# Tuning a nanobody against an archaeal MoaD/ThiS protein

The chemical problem at this site is to cover grease without offending charge. The target, a MoaD/ThiS family protein from a Candidatus Bathyarchaeota archaeon, exposes hydrophobic side chains on its strands, with acidic and basic residues close by. Our binder is a nanobody of 117 residues. Every structure and every change in binding here is computed, and none is measured.

Target sequence: MSVTVKFVGSLRNLTGRGRITLKVDGEKALKEIIDMIIKDFPKTNVLLDPELKNPKPNTLIIVNEKEISVLNGLETIIKDGDEIVFVPVSHGG

Starting nanobody: QVQLVESGGGLVQAGGSLRLSCAASGITFRIDIMAWYRQDPGKQRALVARILRLGSTAYDDSVKGRFTISRDNAKNTVHLQMNSLKPEDTAVYYCNALFVDIDEEYWGQGTQVTVSS

Numbering runs sequentially along each chain and follows no antibody scheme. In the starting model, the nanobody's I33, L98 and V100 cover the target's V8, V85 and V87, while its CDR2 lies against target L60, I62 and the E65 to E67 loop. Each round modifies the incumbent, the best design so far, and is judged against it.

## Round 1: L to W at position 52

L to W at position 52, in CDR2: a worse predicted binder. The leucine rests against the target's I62, K66 and E67, and with tryptophan no reliable pose emerges. The indole may be too bulky for that space. The incumbent keeps L52.

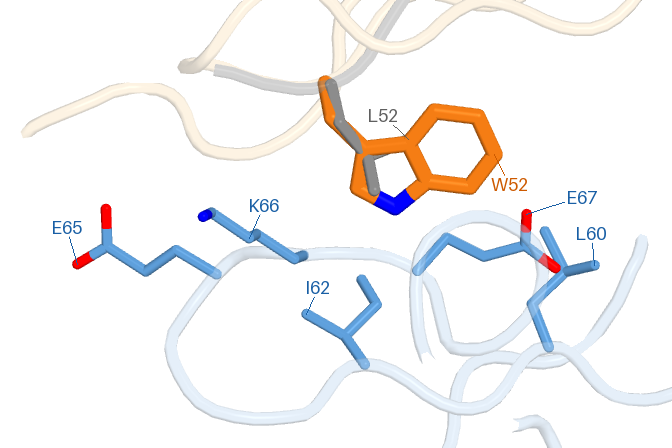
L to W at position 52 near target I62, K66 and E67, with the old side chain gray, the new one orange and target residues blue. The close-ups each come from a single predicted structure, whose polar contacts are dashed; the text goes by what most predictions agree on, which may be fewer bonds.

## Round 2: R to H at position 53

Here's the takeaway for R to H at position 53: predicted binding deteriorates. This CDR2 arginine forms a salt bridge with target E65. Histidine is shorter and mostly neutral, so it probably cannot stand in, though the variant docks too uncertainly to confirm that. R53 stays.

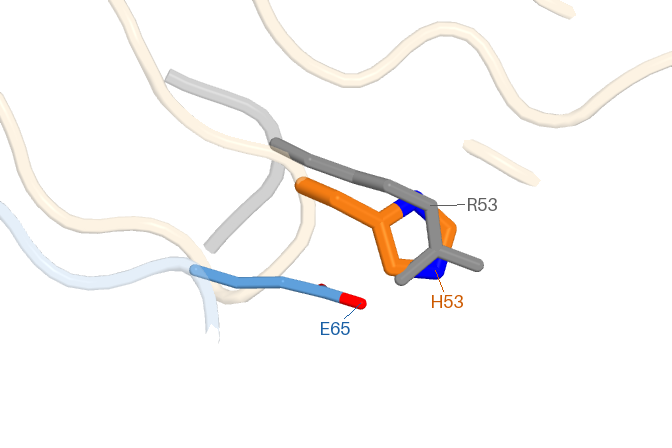
R to H at position 53, with target E65.

## Round 3: D to R at position 32

The modelled interface after D to R at position 32 is plausibly more stable. This CDR1 aspartate sits near target E65, acid against acid. Arginine lies along E65 and bridges to target E83, a partner the nanobody's R30 gives up. Reversing the charge apparently outweighs a new, unfavorable proximity to target K6. This becomes the incumbent.

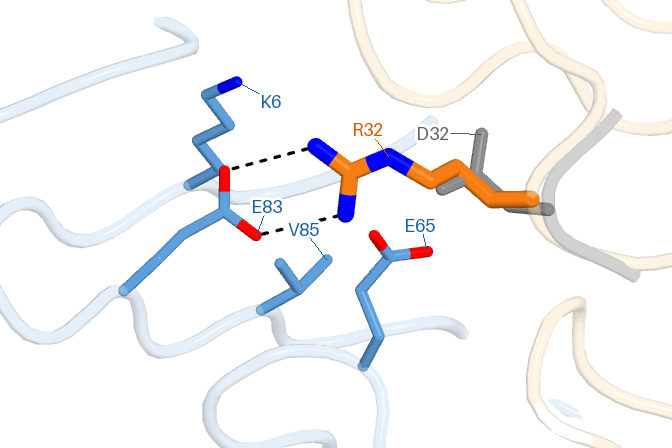
D to R at position 32, with target K6, E65 and E83.

## Round 4: R to F at position 53

R to F at position 53: a worse binder by prediction. Phenylalanine has no charge to offer target E65, and the complex again cannot be placed with confidence. Both ring replacements suggest that this position needs a long, positive side chain. R53 is retained.

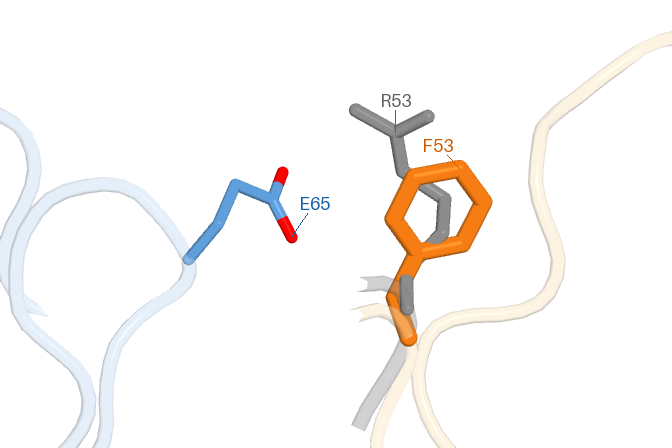
R to F at position 53, with target E65.

## Round 5: R to N at position 32 and I to H at position 33

With R to N at position 32 and I to H at position 33, predicted binding deteriorates sharply. In the incumbent, R32 pairs with target E83 and I33 touches target I62 and V87. The variant has no dependable pose. Losing the charge or putting a polar ring against hydrocarbon could each be responsible, and neither substitution is kept.

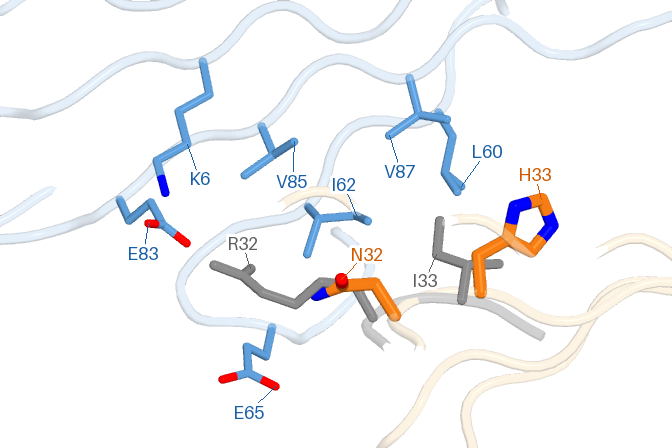
R to N at position 32 and I to H at position 33, with target I62, E65, E83 and V87.

## Round 6: S to Q at position 56

After S to Q at position 56, the computed interface is plausibly more stable. The CDR2 serine only grazes target E67 and V70. Glutamine packs against both and hydrogen-bonds to the backbone and side chain of E67. That extra reach seems to repay the loss of the salt bridge between nanobody R50 and E67. Q56 joins the incumbent.

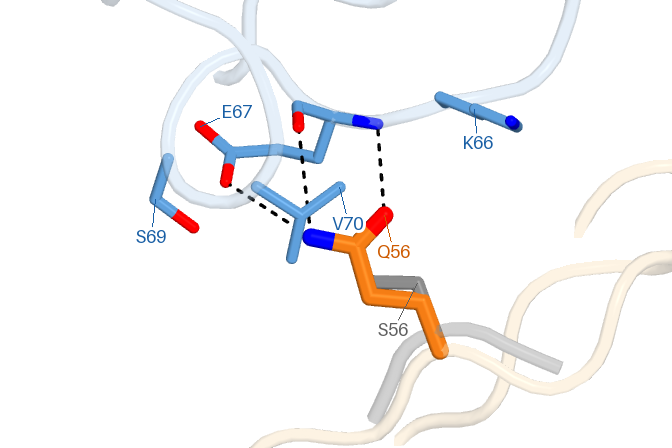
S to Q at position 56, with target E67, S69 and V70.

## Round 7: R to W at position 50

R to W at position 50: essentially no change in predicted binding. This CDR2 arginine now just leans on target L60, whereas tryptophan covers both L60 and E67. Nanobody L52 and V100 gain some packing too, but D103 loses its hydrogen bond to the backbone of target G9. The changes may cancel, and the incumbent keeps R50.

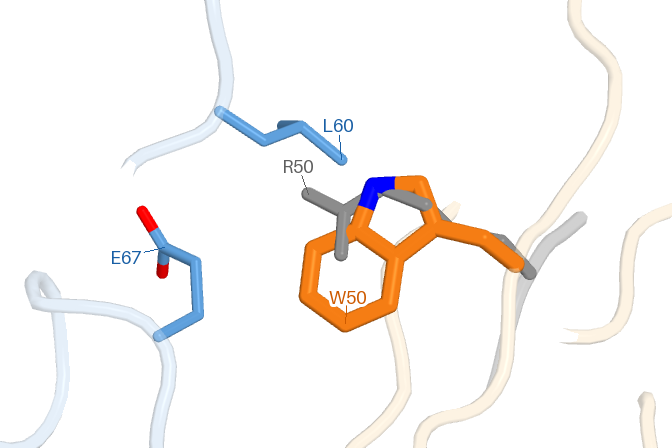
R to W at position 50, with target L60 and E67.

## Round 8: L to S at position 98

The takeaway for L to S at position 98 is that predicted binding deteriorates badly. This CDR3 leucine covers target V8 and V87, and with serine no convincing pose is found. A small hydroxyl side chain would presumably leave those valines poorly buried. L98 stays.

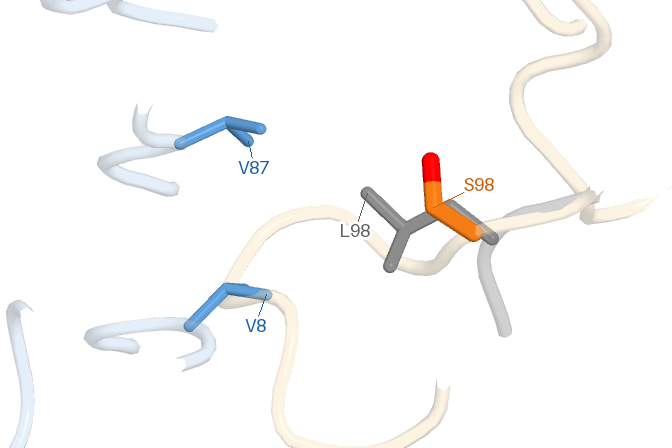
L to S at position 98, with target V8 and V87, the variant laid onto the earlier design's pose.

## Round 9: R to T at position 50

The predicted interface after R to T at position 50 is plausibly less stable. Threonine hardly reaches target L60. In CDR3, L98 loses target V87, V100 loses V8 and D103 loses G9, although R32 gains a bridge to target E65 and framework L47 meets target V89. Since tryptophan is tolerated, size probably matters more here than charge. The incumbent stands.

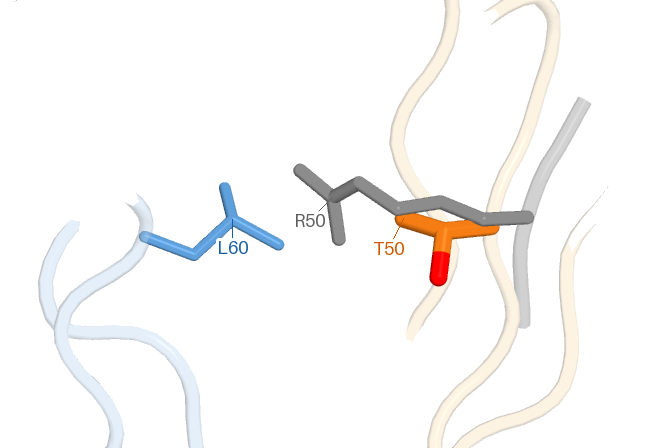
R to T at position 50, with target L60.

## Round 10: R to K at position 32 and Q to A at position 56

R to K at position 32 with Q to A at position 56: a far worse predicted binder. Lysine preserves the charge that pairs with target E83 but alters its geometry, and alanine cannot make glutamine's hydrogen bonds to target E67. With no trustworthy pose and both changed together, the blame cannot be divided. Both are dropped.

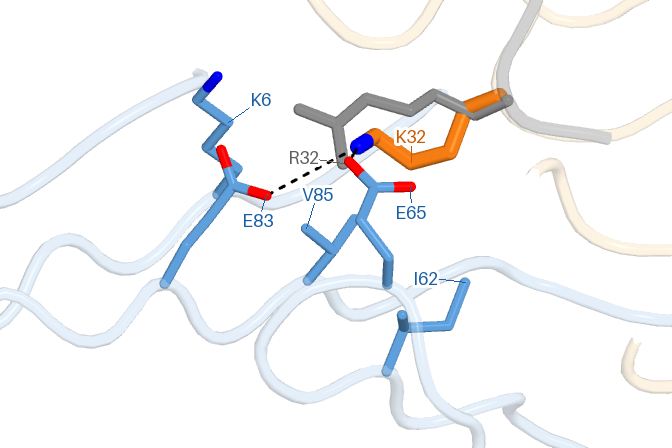
R to K at position 32, with target K6, E65 and E83.

## Round 11: R to W at position 50 and V to Q at position 100

For R to W at position 50 with V to Q at position 100, predicted binding improves. Tryptophan again spans target L60 and E67. In CDR3, glutamine gives up valine's packing on target V8 and V85 and only brushes E65. Nanobody R32 now lies on V85, and framework R45 and A46 reach target S90 and H91. Meanwhile R30 and L54 lose target E65, and L52 loses I62.

W50 alone made no difference to this same incumbent, so Q100 appears to tip the balance, at least alongside tryptophan. Its own contacts do not explain why, and the benefit may come from a resettled interface. Both substitutions are carried forward.

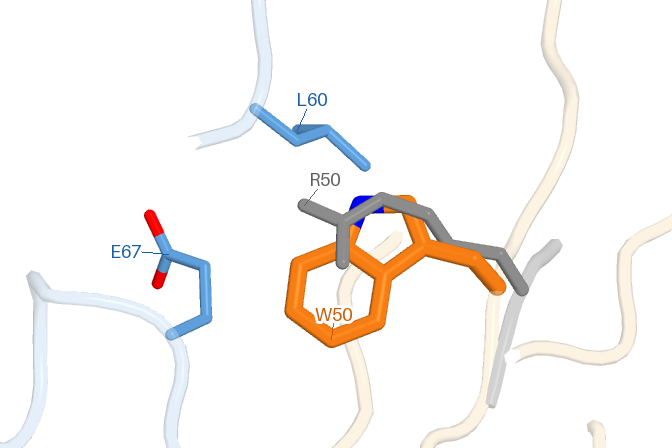
R to W at position 50, with target L60 and E67.

## Round 12: L to Y at position 98

The modelled interface after L to Y at position 98 is plausibly much less stable. Tyrosine still touches target V8 and V87, while nanobody E105 loses V8 and L52 regains target I62. These shifts hardly account for so large a drop. Together with serine, the result suggests a need for a medium-sized aliphatic residue. L98 remains.

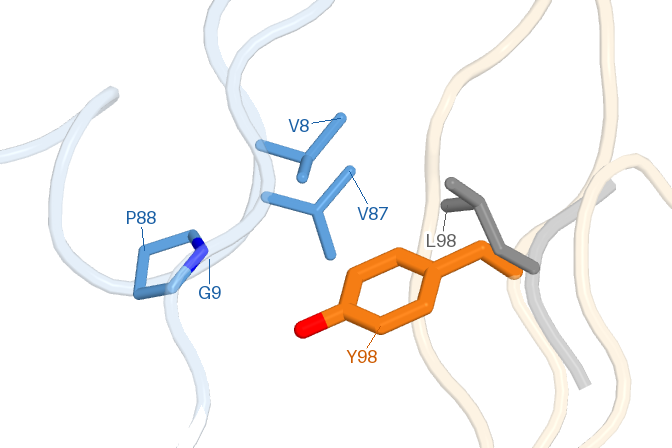
L to Y at position 98, with target V8, G9, V87 and P88.

## Round 13: I to Y at position 102

I to Y at position 102, in CDR3: a much worse binder in the prediction. The isoleucine's backbone hydrogen-bonds to target R12, whereas tyrosine packs on target V85. Nanobody R32 leaves V85, E83 and the vicinity of K6 to pair with target E65, and D101 bridges to K6. The ring seems to displace the arginine from a better arrangement. I102 is kept.

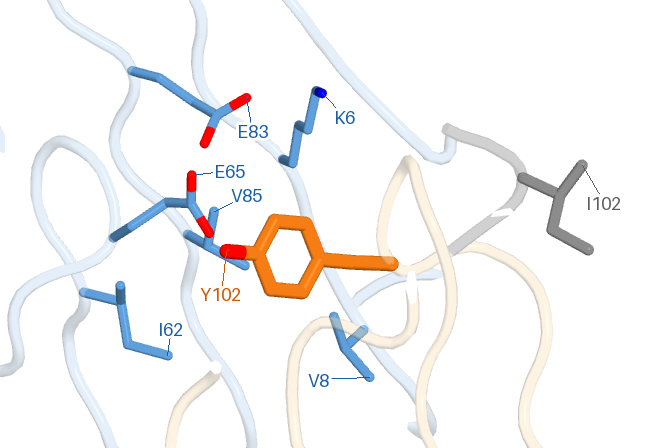
I to Y at position 102, with target K6, E65, E83 and V85, the old binder laid onto the new pose.

## Round 14: R to G at position 32 and I to L at position 33

The takeaway for R to G at position 32 with I to L at position 33: predicted binding deteriorates. Glycine retains none of arginine's hold on target E83 and V85. Leucine trades packing on target I62 and V87 for light contact with L60 and I62. Nanobody L98 also loses V87 and I102 loses target R12, though L52 and Q100 gain contacts. This round alone cannot separate the substitutions, and the pair is rejected.

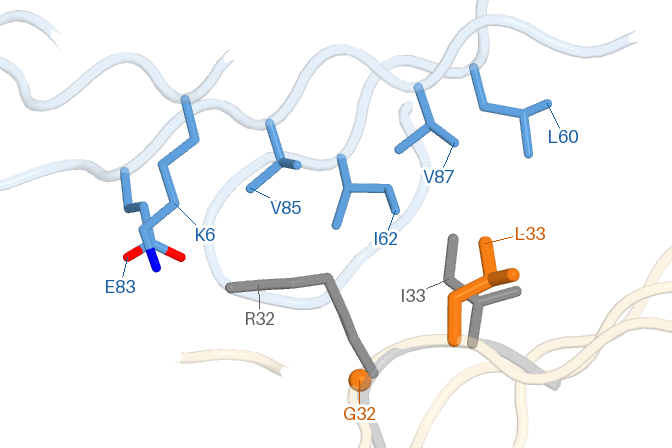
R to G at position 32 and I to L at position 33, with target L60, I62, E83, V85 and V87.

## Round 15: R to N at position 32 and D to S at position 103

After R to N at position 32 and D to S at position 103, the computed interface is plausibly far less stable. Asparagine abandons target E83 and V85 and merely skims E65. In CDR3, serine keeps the backbone bond to target R12 and adds contact with G18, but lacks aspartate's salt bridge to K6. Nanobody Q100 moves onto E83 and V85, yet neutral contacts seem a poor exchange for the ion pairs. Neither substitution is kept.

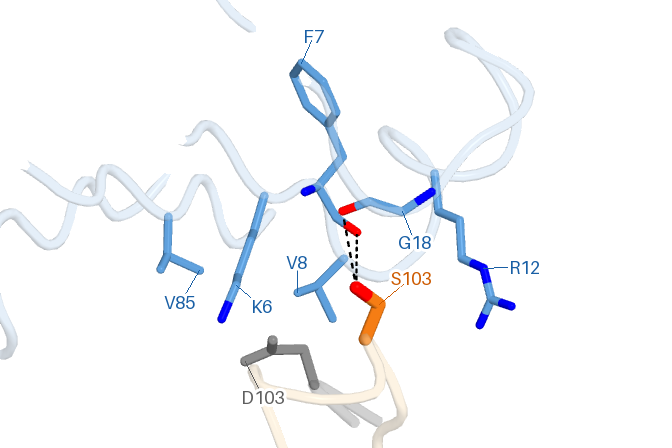
D to S at position 103, with target K6, R12 and G18.

## Round 16: L to N at position 52 and D to E at position 103

L to N at position 52 with D to E at position 103: a far worse predicted binder. Asparagine puts a polar group where leucine packs against target K66 and E67, and glutamate lengthens the acid that pairs with target K6. Either could disturb the fit, and no credible pose is available to tell us. The incumbent is unchanged.

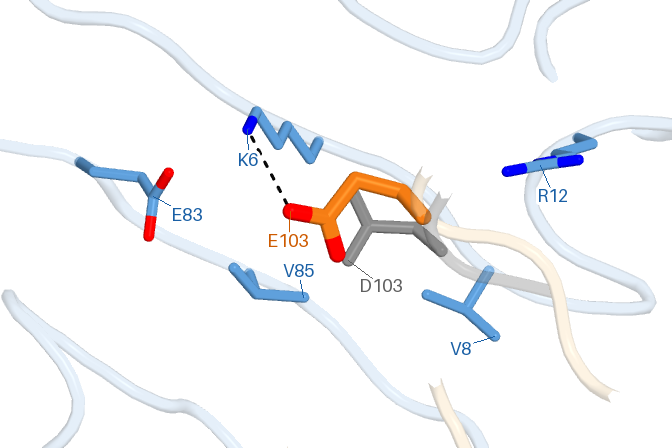
D to E at position 103, with target K6, V8 and R12.

## Round 17: I to L at position 33

Here's the takeaway for I to L at position 33: predicted binding improves. Leucine only grazes target L60 and I62, where isoleucine packs on I62 and V87. However, nanobody L52 recovers I62 and L54 recovers target E65, so moving the branch point may let CDR2 settle closer. This also points to glycine as the liability in round 14. L33 enters the incumbent.

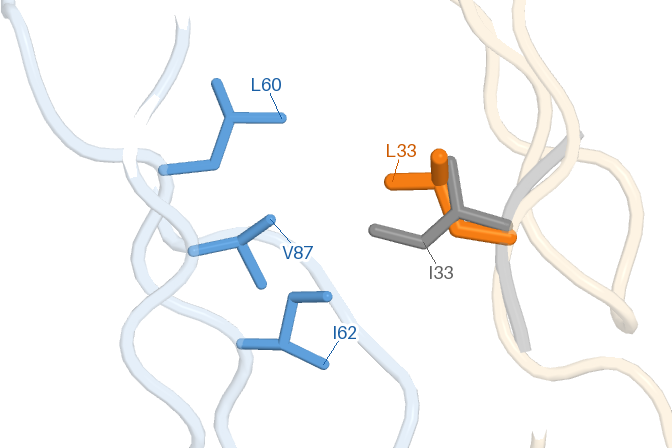
I to L at position 33, with target L60, I62 and V87.

## Round 18: R to K at position 32

The modelled interface after R to K at position 32 is plausibly less stable. Lysine keeps the bridge to target E83 and the packing on V85, and even avoids K6. Nanobody Q44 and D103 gain polar contacts with target H91 and R19, but L98 loses V87. That loss may matter, though the contacts give no clear explanation. R32 stays.

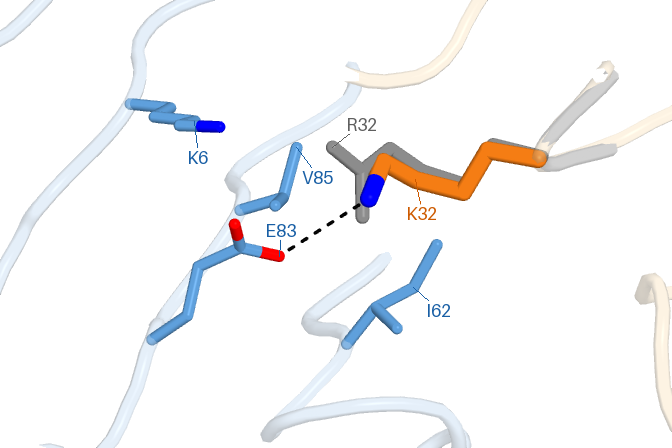
R to K at position 32, with target K6, E83 and V85.

## The resulting design

The best design is that of round 17, predicted to bind far better than the start and with a confidently modelled interface. It carries D to R at position 32, I to L at 33, R to W at 50, S to Q at 56 and V to Q at 100.

Final nanobody: QVQLVESGGGLVQAGGSLRLSCAASGITFRIRLMAWYRQDPGKQRALVAWILRLGQTAYDDSVKGRFTISRDNAKNTVHLQMNSLKPEDTAVYYCNALFQDIDEEYWGQGTQVTVSS

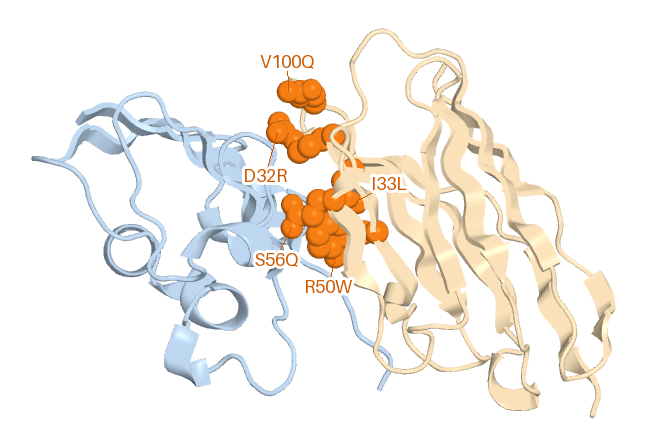
The whole final complex, with the target pale blue, the nanobody pale orange and side chains that differ from the start as orange spheres.

## What this target wants

The predictions favor leucine at nanobody position 98 over target V8 and V87, leucine at 52 against I62, K66 and E67, and a large side chain at 50 over L60. On the acidic side, they favor arginine at 32 for target E83 and V85, arginine at 53 for E65, and glutamine at 56 for E67. Leucine at 33 and glutamine at 100, the latter tested only with W50, seem to help indirectly.

The favored design also keeps I102 and D103 facing target R12 and K6, although D103 is only ever changed in combination. Its framework residues 45 to 47 meet the target's V89 to H91 tail, a contact no round tests directly.

The predictions argue against aromatic rings at positions 52, 53, 98 and 102, small polar residues at 50 and 98, and an acid, glycine or even lysine at 32.